Nanobody design against a Lentzea CATRA-associated protein

The target was the CATRA-Associated Small Protein domain-containing protein from Lentzea.

Target sequence: MVTIDPELVRDVAEKIQWFVDGRRTPNVWQRFDSALTAVGAAHGANDAAAMEQVLYELELLSRRVAEKQGQESAEEPPPKVRDRANELVHTLLPDDEQDE

Starting nanobody, numbered sequentially along the chain: QVQLQESGGGSVQAGGSLTLSCAASGYTSSINAMGWFRQAPGKENEGVAAISRRYRTTTYADSVKGRFTISRDNAKDTVYLRMNSLKPEDTAIYYCASLRLPRLSSEDADYWGQGTQVTVSS

Computed backbone of the complex, before any changes:
């Protein structure tokens, strides 16, 4: 079995959307941007272990954001990061899941 | 606290089959993945197979692909390693581990079982 679990893919896409819907520090955006690259690579290679690894890393990053506090230096996503995230979510989710 | 108990080890002739089991108990809701590692005499511990608890992700060492199959029964908090076409090189102590990720890195292991011996004679 080499097909990536659709639930894993959906959970990754949901986490990406969670990040871009908030304000984060530049360091968080840098780490998130690196994670987007890793998601794209895992998806392109049909590599489920790599995909699950990136979800784990995103979950860790999201917990640090939530626990630290988060009123210092937080910014909207840089435009390039937002664009990459939106494009990736579109790639990950099937067309039928994009219906209203 | 998590405890892991392996079973199913033993001696078998080359070409034979064995199935290992690993039952987890304790605070098992914290386990994200489980896997098998092995250590042969004079060798480093090496990852054999791992499986995600939440997803269908499995990972295998190249040396066992096509011969070994990892599976799970989440209702029993148990993973299985079905080993077919066994070779003398598979002789080792096999350890079950709870893992943060379904990959073959002992750095991801939180808890270890005590090990079960598998001996494959030629």
């Amino acid at each position: 079995m080499v097909t990536i679990d659709p639930e894993l893919v959906r959970d990754v896409a949901e986490k990406i959307q969670w990040f871009v819907d908030g304000r984060r520090t530049p360091n968080v955006w840098q780490r998130f941007d690196s994670a987007l690259t890793a998601v794209g690579a895992a998806h392109g290679a049909n590599d489920a272990a790599a995909m699950e690894q990136v979800l784990y890393e995103l979950e860790l990053l999201s917990r640090r954001v939530a626990e630290k506090q988060g009123q210092e230096s937080a910014e909207e996503p840089p435009p390039k990061v937002r664009d990459r995230a939106n494009e990736l979510v579109h790639t990950l989710l099937p067309d039928d899941e994009q219906d209203e | 606290q998590v405890q892991l108990q392996e079973s199913g080890g033993g001696s078998v002739q080359a070409g034979g089959s064995l199935t290992l089991s690993c039952a987890a108990s304790g605070y098992t809701s914290s386990i994200n993945a489980m896997g098998w590692f092995r250590q042969a005499p004079g060798k480093e511990n090496e990852g054999v197979a791992a499986i995600s608890r939440r997803y269908r992700t499995t990972t295998y060492a190249d040396s066992v692909k096509g011969r070994f199959t990892i599976s799970r029964d989440n209702a029993k908090d148990t993973v299985y390693l079905r080993m077919n076409s066994l070779k003398p090189e598979d002789t080792a102590i096999y350890y079950c581990a709870s893992l943060r990720l379904p990959r073959l890195s002992s750095e991801d292991a939180d808890y270890w079982g005590q090990g079960t011996q598998v001996t494959v004679s030629s």

All structures and binding outcomes here are predictions, with no experimental measurements behind them.

The first candidate combined R56S in CDR2 with L101Y in CDR3. The binder's Arg56 had made a backbone hydrogen bond to target Asp5, while Leu101 lay against the target's helical residues Glu52, Gln53 and Tyr56. The predicted effect was that binding got stronger, and this candidate replaced the start as the reference, the design to build on and beat. Ser56 kept the backbone bond and added hydrogen bonding and packing with Asp5. Tyr101 rested on Gln53 and Tyr56, and binder Asn32 also met Tyr56. A small hydroxyl beside the aspartate or a broad ring over the helix could each have helped.

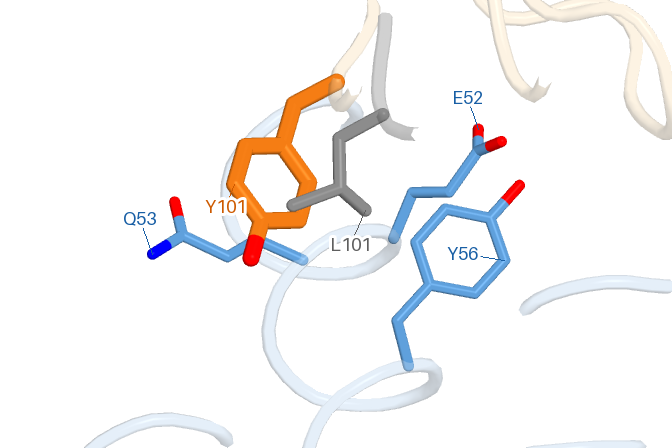
L101Y, with the old side chain in gray, the new one in orange and target Glu52, Gln53 and Tyr56 in blue. These views use one predicted model apiece and draw its polar contacts as dashes; only those that persist from model to model count as bonds in the text.

R100N replaced a CDR3 arginine that only grazed target Tyr56. This variant's predicted binding was stronger than the reference's, and the substitution was carried forward. Asn100 packed against Tyr56 and hydrogen-bonded to it, although binder Asn32 lost its packing there. The short amide probably met the tyrosine better than the long arginine had.

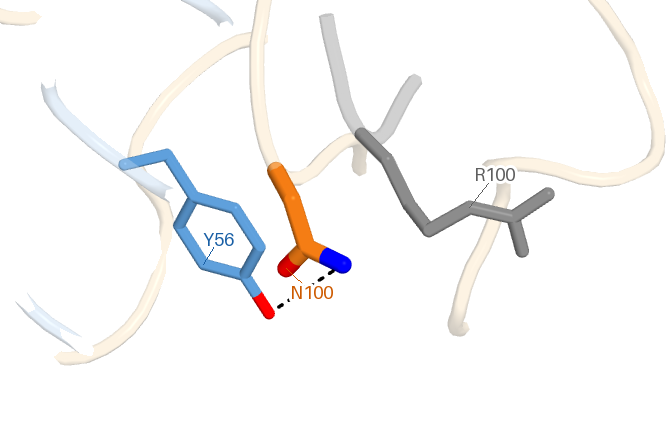
R100N beside target Tyr56.

Y101F removed the hydroxyl from the binder ring lying on target Gln53 and Tyr56. Against the reference, it was predicted to tie on binding, and Tyr101 stayed. Phe101 kept the same partners, suggesting that the hydroxyl contributed little.

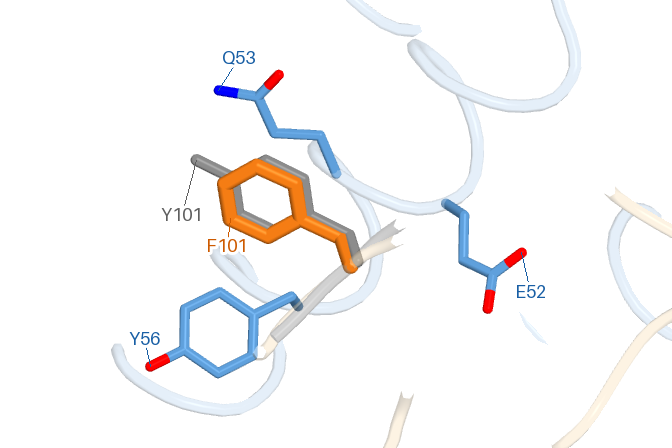
Y101F with target Glu52, Gln53 and Tyr56.

R54E and N100W changed the CDR2 arginine that formed a salt bridge with target Glu59 and the asparagine bonded to target Tyr56. Binding was expected to get much weaker, and neither was kept. The nanobody could not be placed reliably, so its new contacts were unknown. Glu54 may have been repelled by Glu59, or tryptophan may have crowded Tyr56.

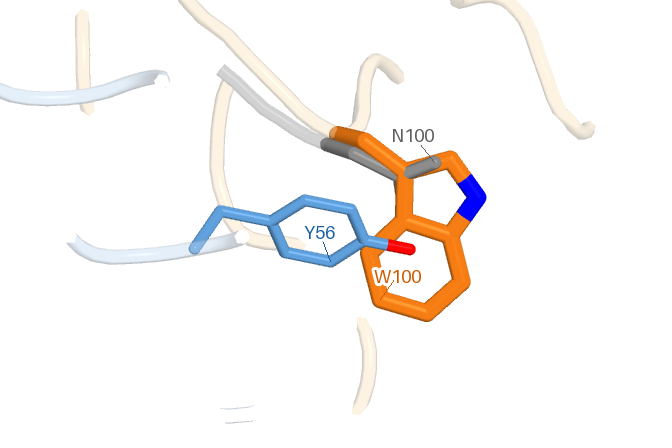
N100W near target Tyr56, with the variant laid onto the earlier design's pose.

S52R and Y55N both fell in CDR2. Binder Ser52 had hydrogen-bonded to target Glu52, and binder Tyr55 had nestled among target Asp5, Glu7, Leu8, Asp11, Glu52 and Leu55, with a hydrogen bond to Asp11. Modelled binding was far weaker than that of the reference, which stood. No dependable complex emerged. Arginine may have been too long for the serine's place despite its favorable charge, and asparagine too small to replace the ring.

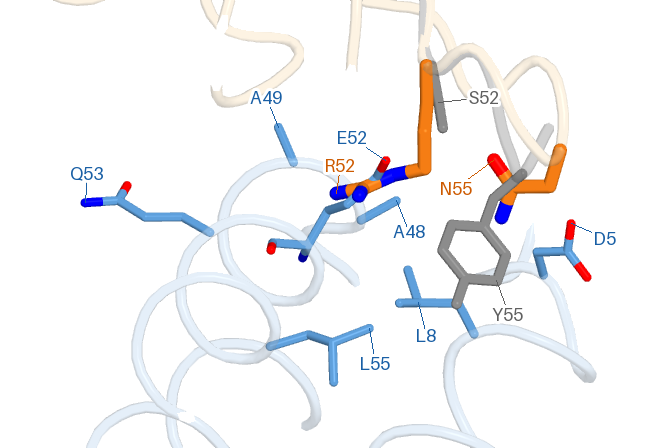
Y55N and S52R laid onto the earlier pose, near target Asp5, Leu8, Glu52 and Leu55.

T57I and N100L made two polar binder positions hydrophobic. Thr57, in CDR2, had touched target Ala48 and Ala49 and hydrogen-bonded to Glu52, while Asn100 engaged target Tyr56. The pair lost heavily on predicted binding and was dropped. Its placement was uncertain, but neither new side chain could have supplied the old hydrogen bonds.

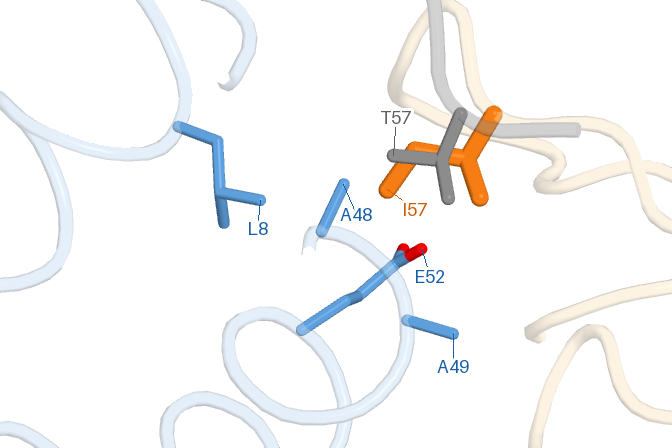
T57I with target Leu8, Ala48, Ala49 and Glu52.

S52N and N100K lengthened the binder side chains bonded to target Glu52 and Tyr56, respectively. The computed effect was a large weakening of binding, so the reference remained. There was no trustworthy pose to inspect. Both replacements can donate hydrogen bonds, which suggested that polarity was not enough without the appropriate reach.

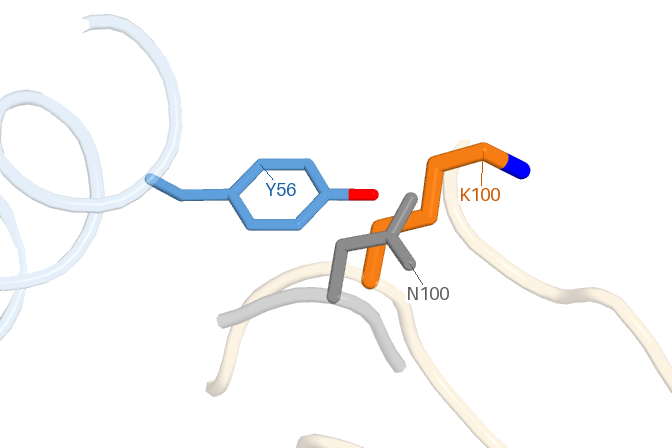
N100K beside target Tyr56.

N100R and Y101L restored the starting residues where Asn100 had bonded to target Tyr56 and Tyr101 had covered target Gln53 and Tyr56. Predicted binding was weaker than the reference's, and the reversal was discarded. Arg100 hardly reached Tyr56, while Leu101 kept both partners. The missing hydrogen bond or the missing ring could have been responsible.

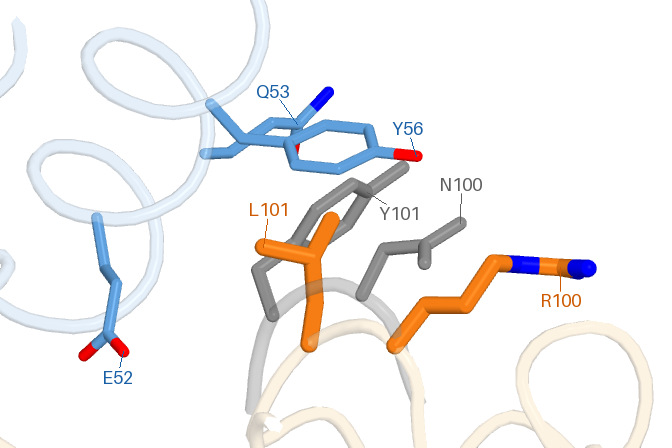
Y101L and N100R with target Glu52, Gln53 and Tyr56.

Y55F removed the hydroxyl from the CDR2 tyrosine that hydrogen-bonded to target Asp11. It was expected to match the reference on binding and was not adopted. Phe55 retained all the ring's packing partners, but the Asp11 bond disappeared, as did binder Ser56's packing against target Asp5. The ring therefore seemed to matter more than that bond.

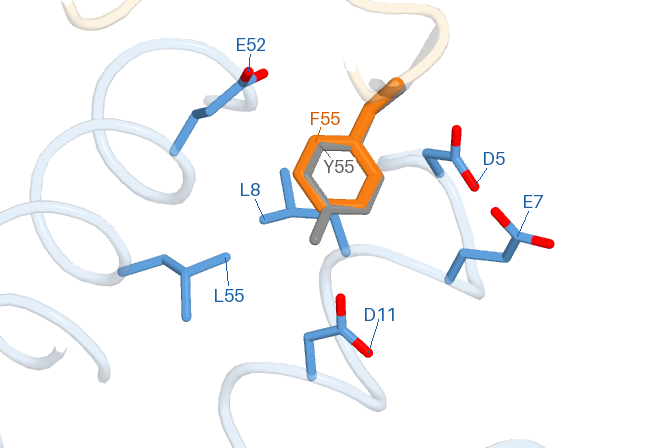
Y55F among target Asp5, Glu7, Leu8, Asp11, Glu52 and Leu55.

Y55H and S56E altered that same ring and the neighboring serine, which contacted target Asp5. Binding was expected to become much weaker, and both were set aside. The modelled complex was unreliable. Histidine offered a smaller, more polar surface to the target's leucines, and glutamate would have brought negative charge close to Asp5, so either might have hurt.

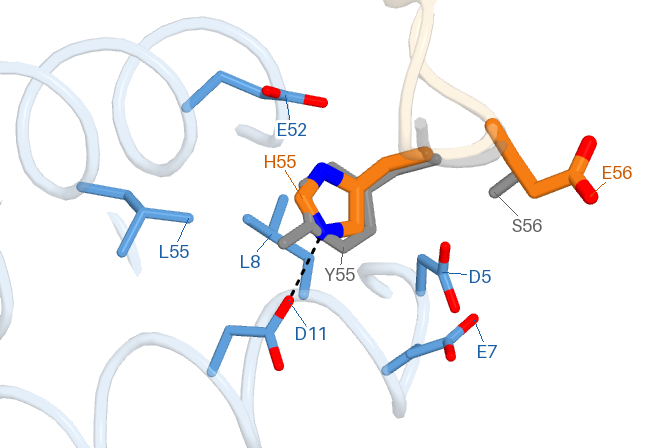
Y55H and S56E near target Asp5, Glu7, Leu8, Asp11, Glu52 and Leu55.

Y55I put a branched aliphatic side chain where the binder's tyrosine had spanned target Leu8, Leu55 and the surrounding acidic residues. Its predicted binding fell far below the reference's, and Tyr55 was retained. No convincing pose was found. Given the phenylalanine result, this site appeared to need a broad, flat ring and not just hydrophobicity.

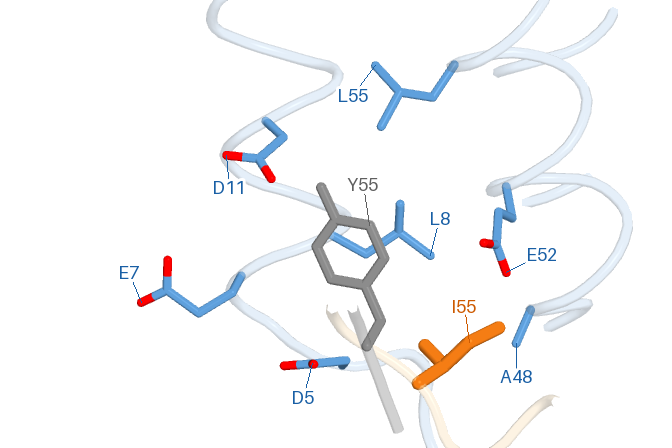
Y55I with target residues including Leu8, Asp11, Glu52 and Leu55.

T57W and R103T replaced the threonine beside target Ala48, Ala49 and Glu52 and the CDR3 arginine that hydrogen-bonded to target Gln53. The candidate lost on computed binding by a wide margin and went no further. Its position on the target was unresolved. Tryptophan may not have fitted against the helix, and Thr103 may have fallen short of Gln53.

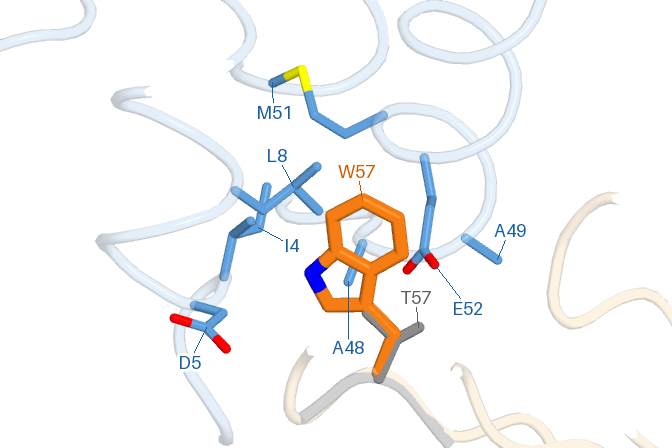
T57W laid onto the earlier pose, near target Leu8, Ala48, Ala49, Met51 and Glu52.

N100M and P102G changed the CDR3 asparagine at target Tyr56 and the proline resting on target Glu52. Binding was predicted to get far weaker, leaving the reference unchanged. New contacts could not be assigned with confidence. Methionine lacked the amide's hydrogen bonding, and glycine may have loosened a loop that proline had held in shape.

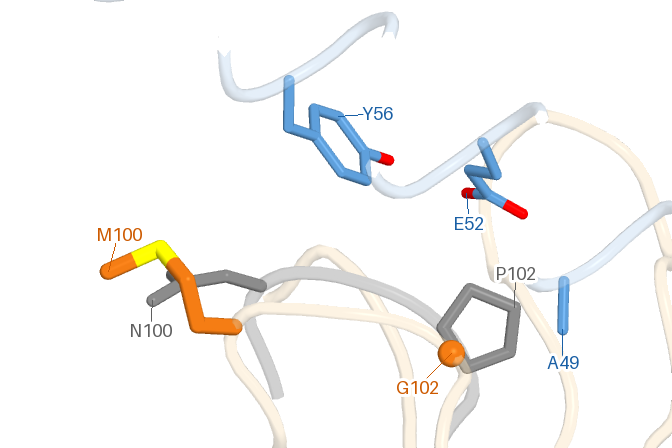
N100M and P102G with target Ala49, Glu52 and Tyr56.

Y101H and P102W exchanged the binder ring on target Gln53 and Tyr56 and the proline on target Glu52. Computed binding was much weaker than the reference's, and neither was retained. His101 hydrogen-bonded to Gln53 and touched Tyr56, and Trp102 lay against Glu52 and Gln53. However, binder Tyr55 and Ser56 lost their contacts with target Asp5, including the backbone bond. Accommodating tryptophan in CDR3 may have shifted CDR2 away.

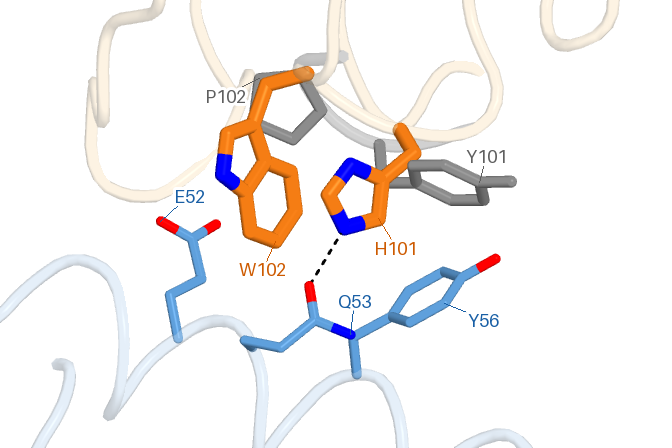
Y101H and P102W with target Glu52, Gln53 and Tyr56, the old binder laid onto the new pose.

Y101L was then made alone, replacing the tyrosine over target Gln53 and Tyr56. It was predicted to lose badly to the reference on binding, so Tyr101 stayed. Leu101 touched the same residues, and the contacts did not explain the drop, though a ring may have covered them more fully. The loss had been smaller alongside N100R, hinting that the benefit of Asn100 depended on its aromatic neighbor.

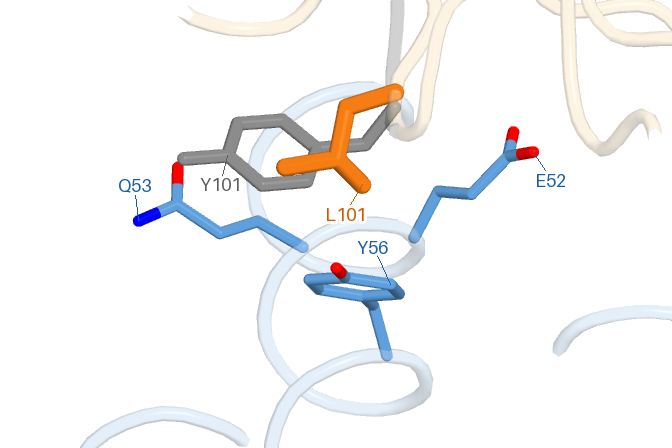
Y101L with target Glu52, Gln53 and Tyr56.

R54Y and Y55I replaced the arginine paired with target Glu59 and the ring against target Leu8 and Leu55. The predicted effect was that binding got much weaker, and the pair was rejected. No reliable arrangement emerged. Since Y55I had fared similarly alone, this said little about binder position 54.

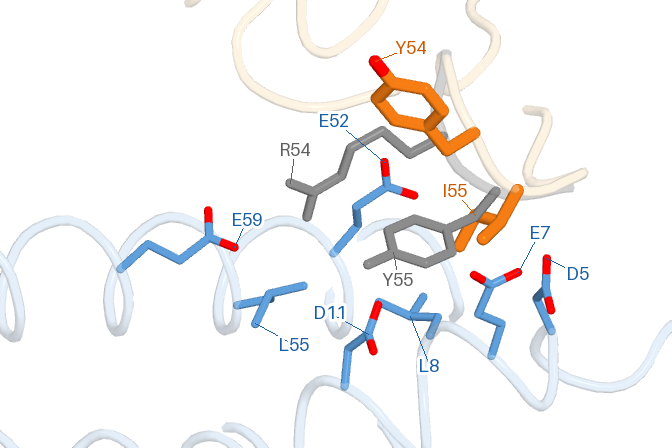
Y55I and R54Y laid onto the earlier pose, near target Leu8, Asp11, Leu55 and Glu59.

N32L and R103K changed a CDR1 asparagine that only brushed target Glu52 and Tyr56 and the arginine bonded to target Gln53. This variant's modelled binding was stronger, and it became the reference. Leu32 packed against Tyr56, while Lys103 preserved the Gln53 hydrogen bond and added packing against target Ala49 and Gln53. Closer nonpolar contact at either site may explain the gain.

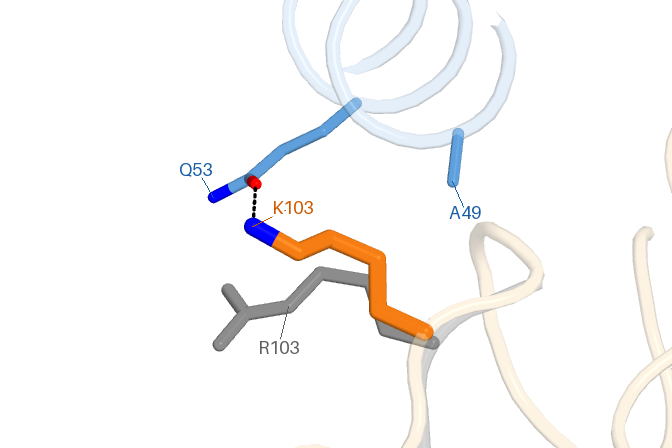
R103K with target Ala49 and Gln53.

T57M and P102D replaced the threonine hydrogen-bonded to target Glu52 and the proline now touching target Ala49 and Glu52. Against the new reference, the pair was expected to lose heavily on binding and was not kept. The pose was too uncertain to interpret. Methionine would have given up the hydroxyl, and aspartate may have been repelled by Glu52.

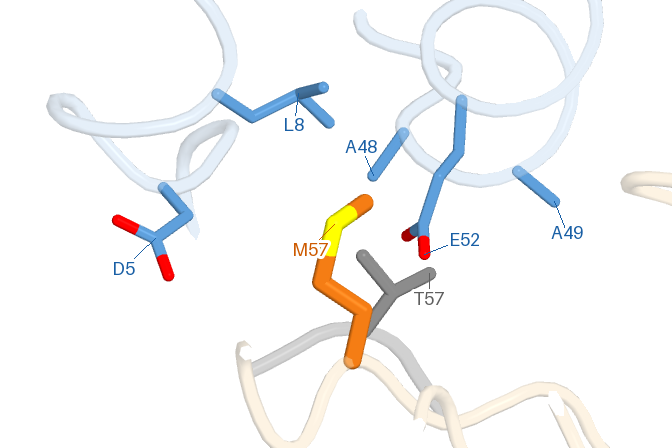
T57M laid onto the earlier pose, near target Ala48, Ala49 and Glu52.

The best design overall carried N32L, R56S, R100N, L101Y and R103K. It was predicted to bind far better than the start, with a confidently modelled interface.

Final sequence: QVQLQESGGGSVQAGGSLTLSCAASGYTSSILAMGWFRQAPGKENEGVAAISRRYSTTTYADSVKGRFTISRDNAKDTVYLRMNSLKPEDTAIYYCASLNYPKLSSEDADYWGQGTQVTVSS

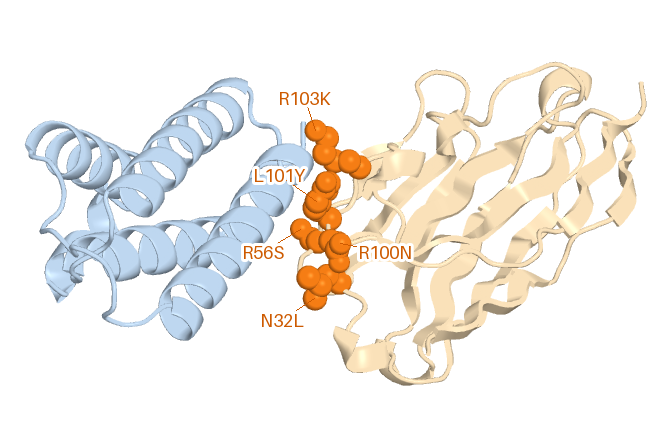
The final complex, with the target in pale blue, the binder in pale orange and side chains that differ from the start as orange spheres.

The predictions favored aromatic rings at binder position 55, against target Leu8 and Leu55, and at 101, over target Gln53 and Tyr56. Tyrosine and phenylalanine served about equally at both, whereas isoleucine at 55 and leucine at 101 were costly. With Tyr101 present, position 100 favored a short amide able to hydrogen-bond to target Tyr56.

The other preferences were less certain because those positions changed only in pairs. The favored binder kept small hydroxyl side chains at 52 and 57 for target Glu52, Arg54 for target Glu59, and proline at 102. It gained Ser56 beside target Asp5, Leu32 against target Tyr56, and Lys103 along target Ala49 and Gln53. The predictions argued against larger side chains at binder positions 52, 57 and 102, and against acidic ones at 54, 56 and 102, which faced the target's own carboxylates.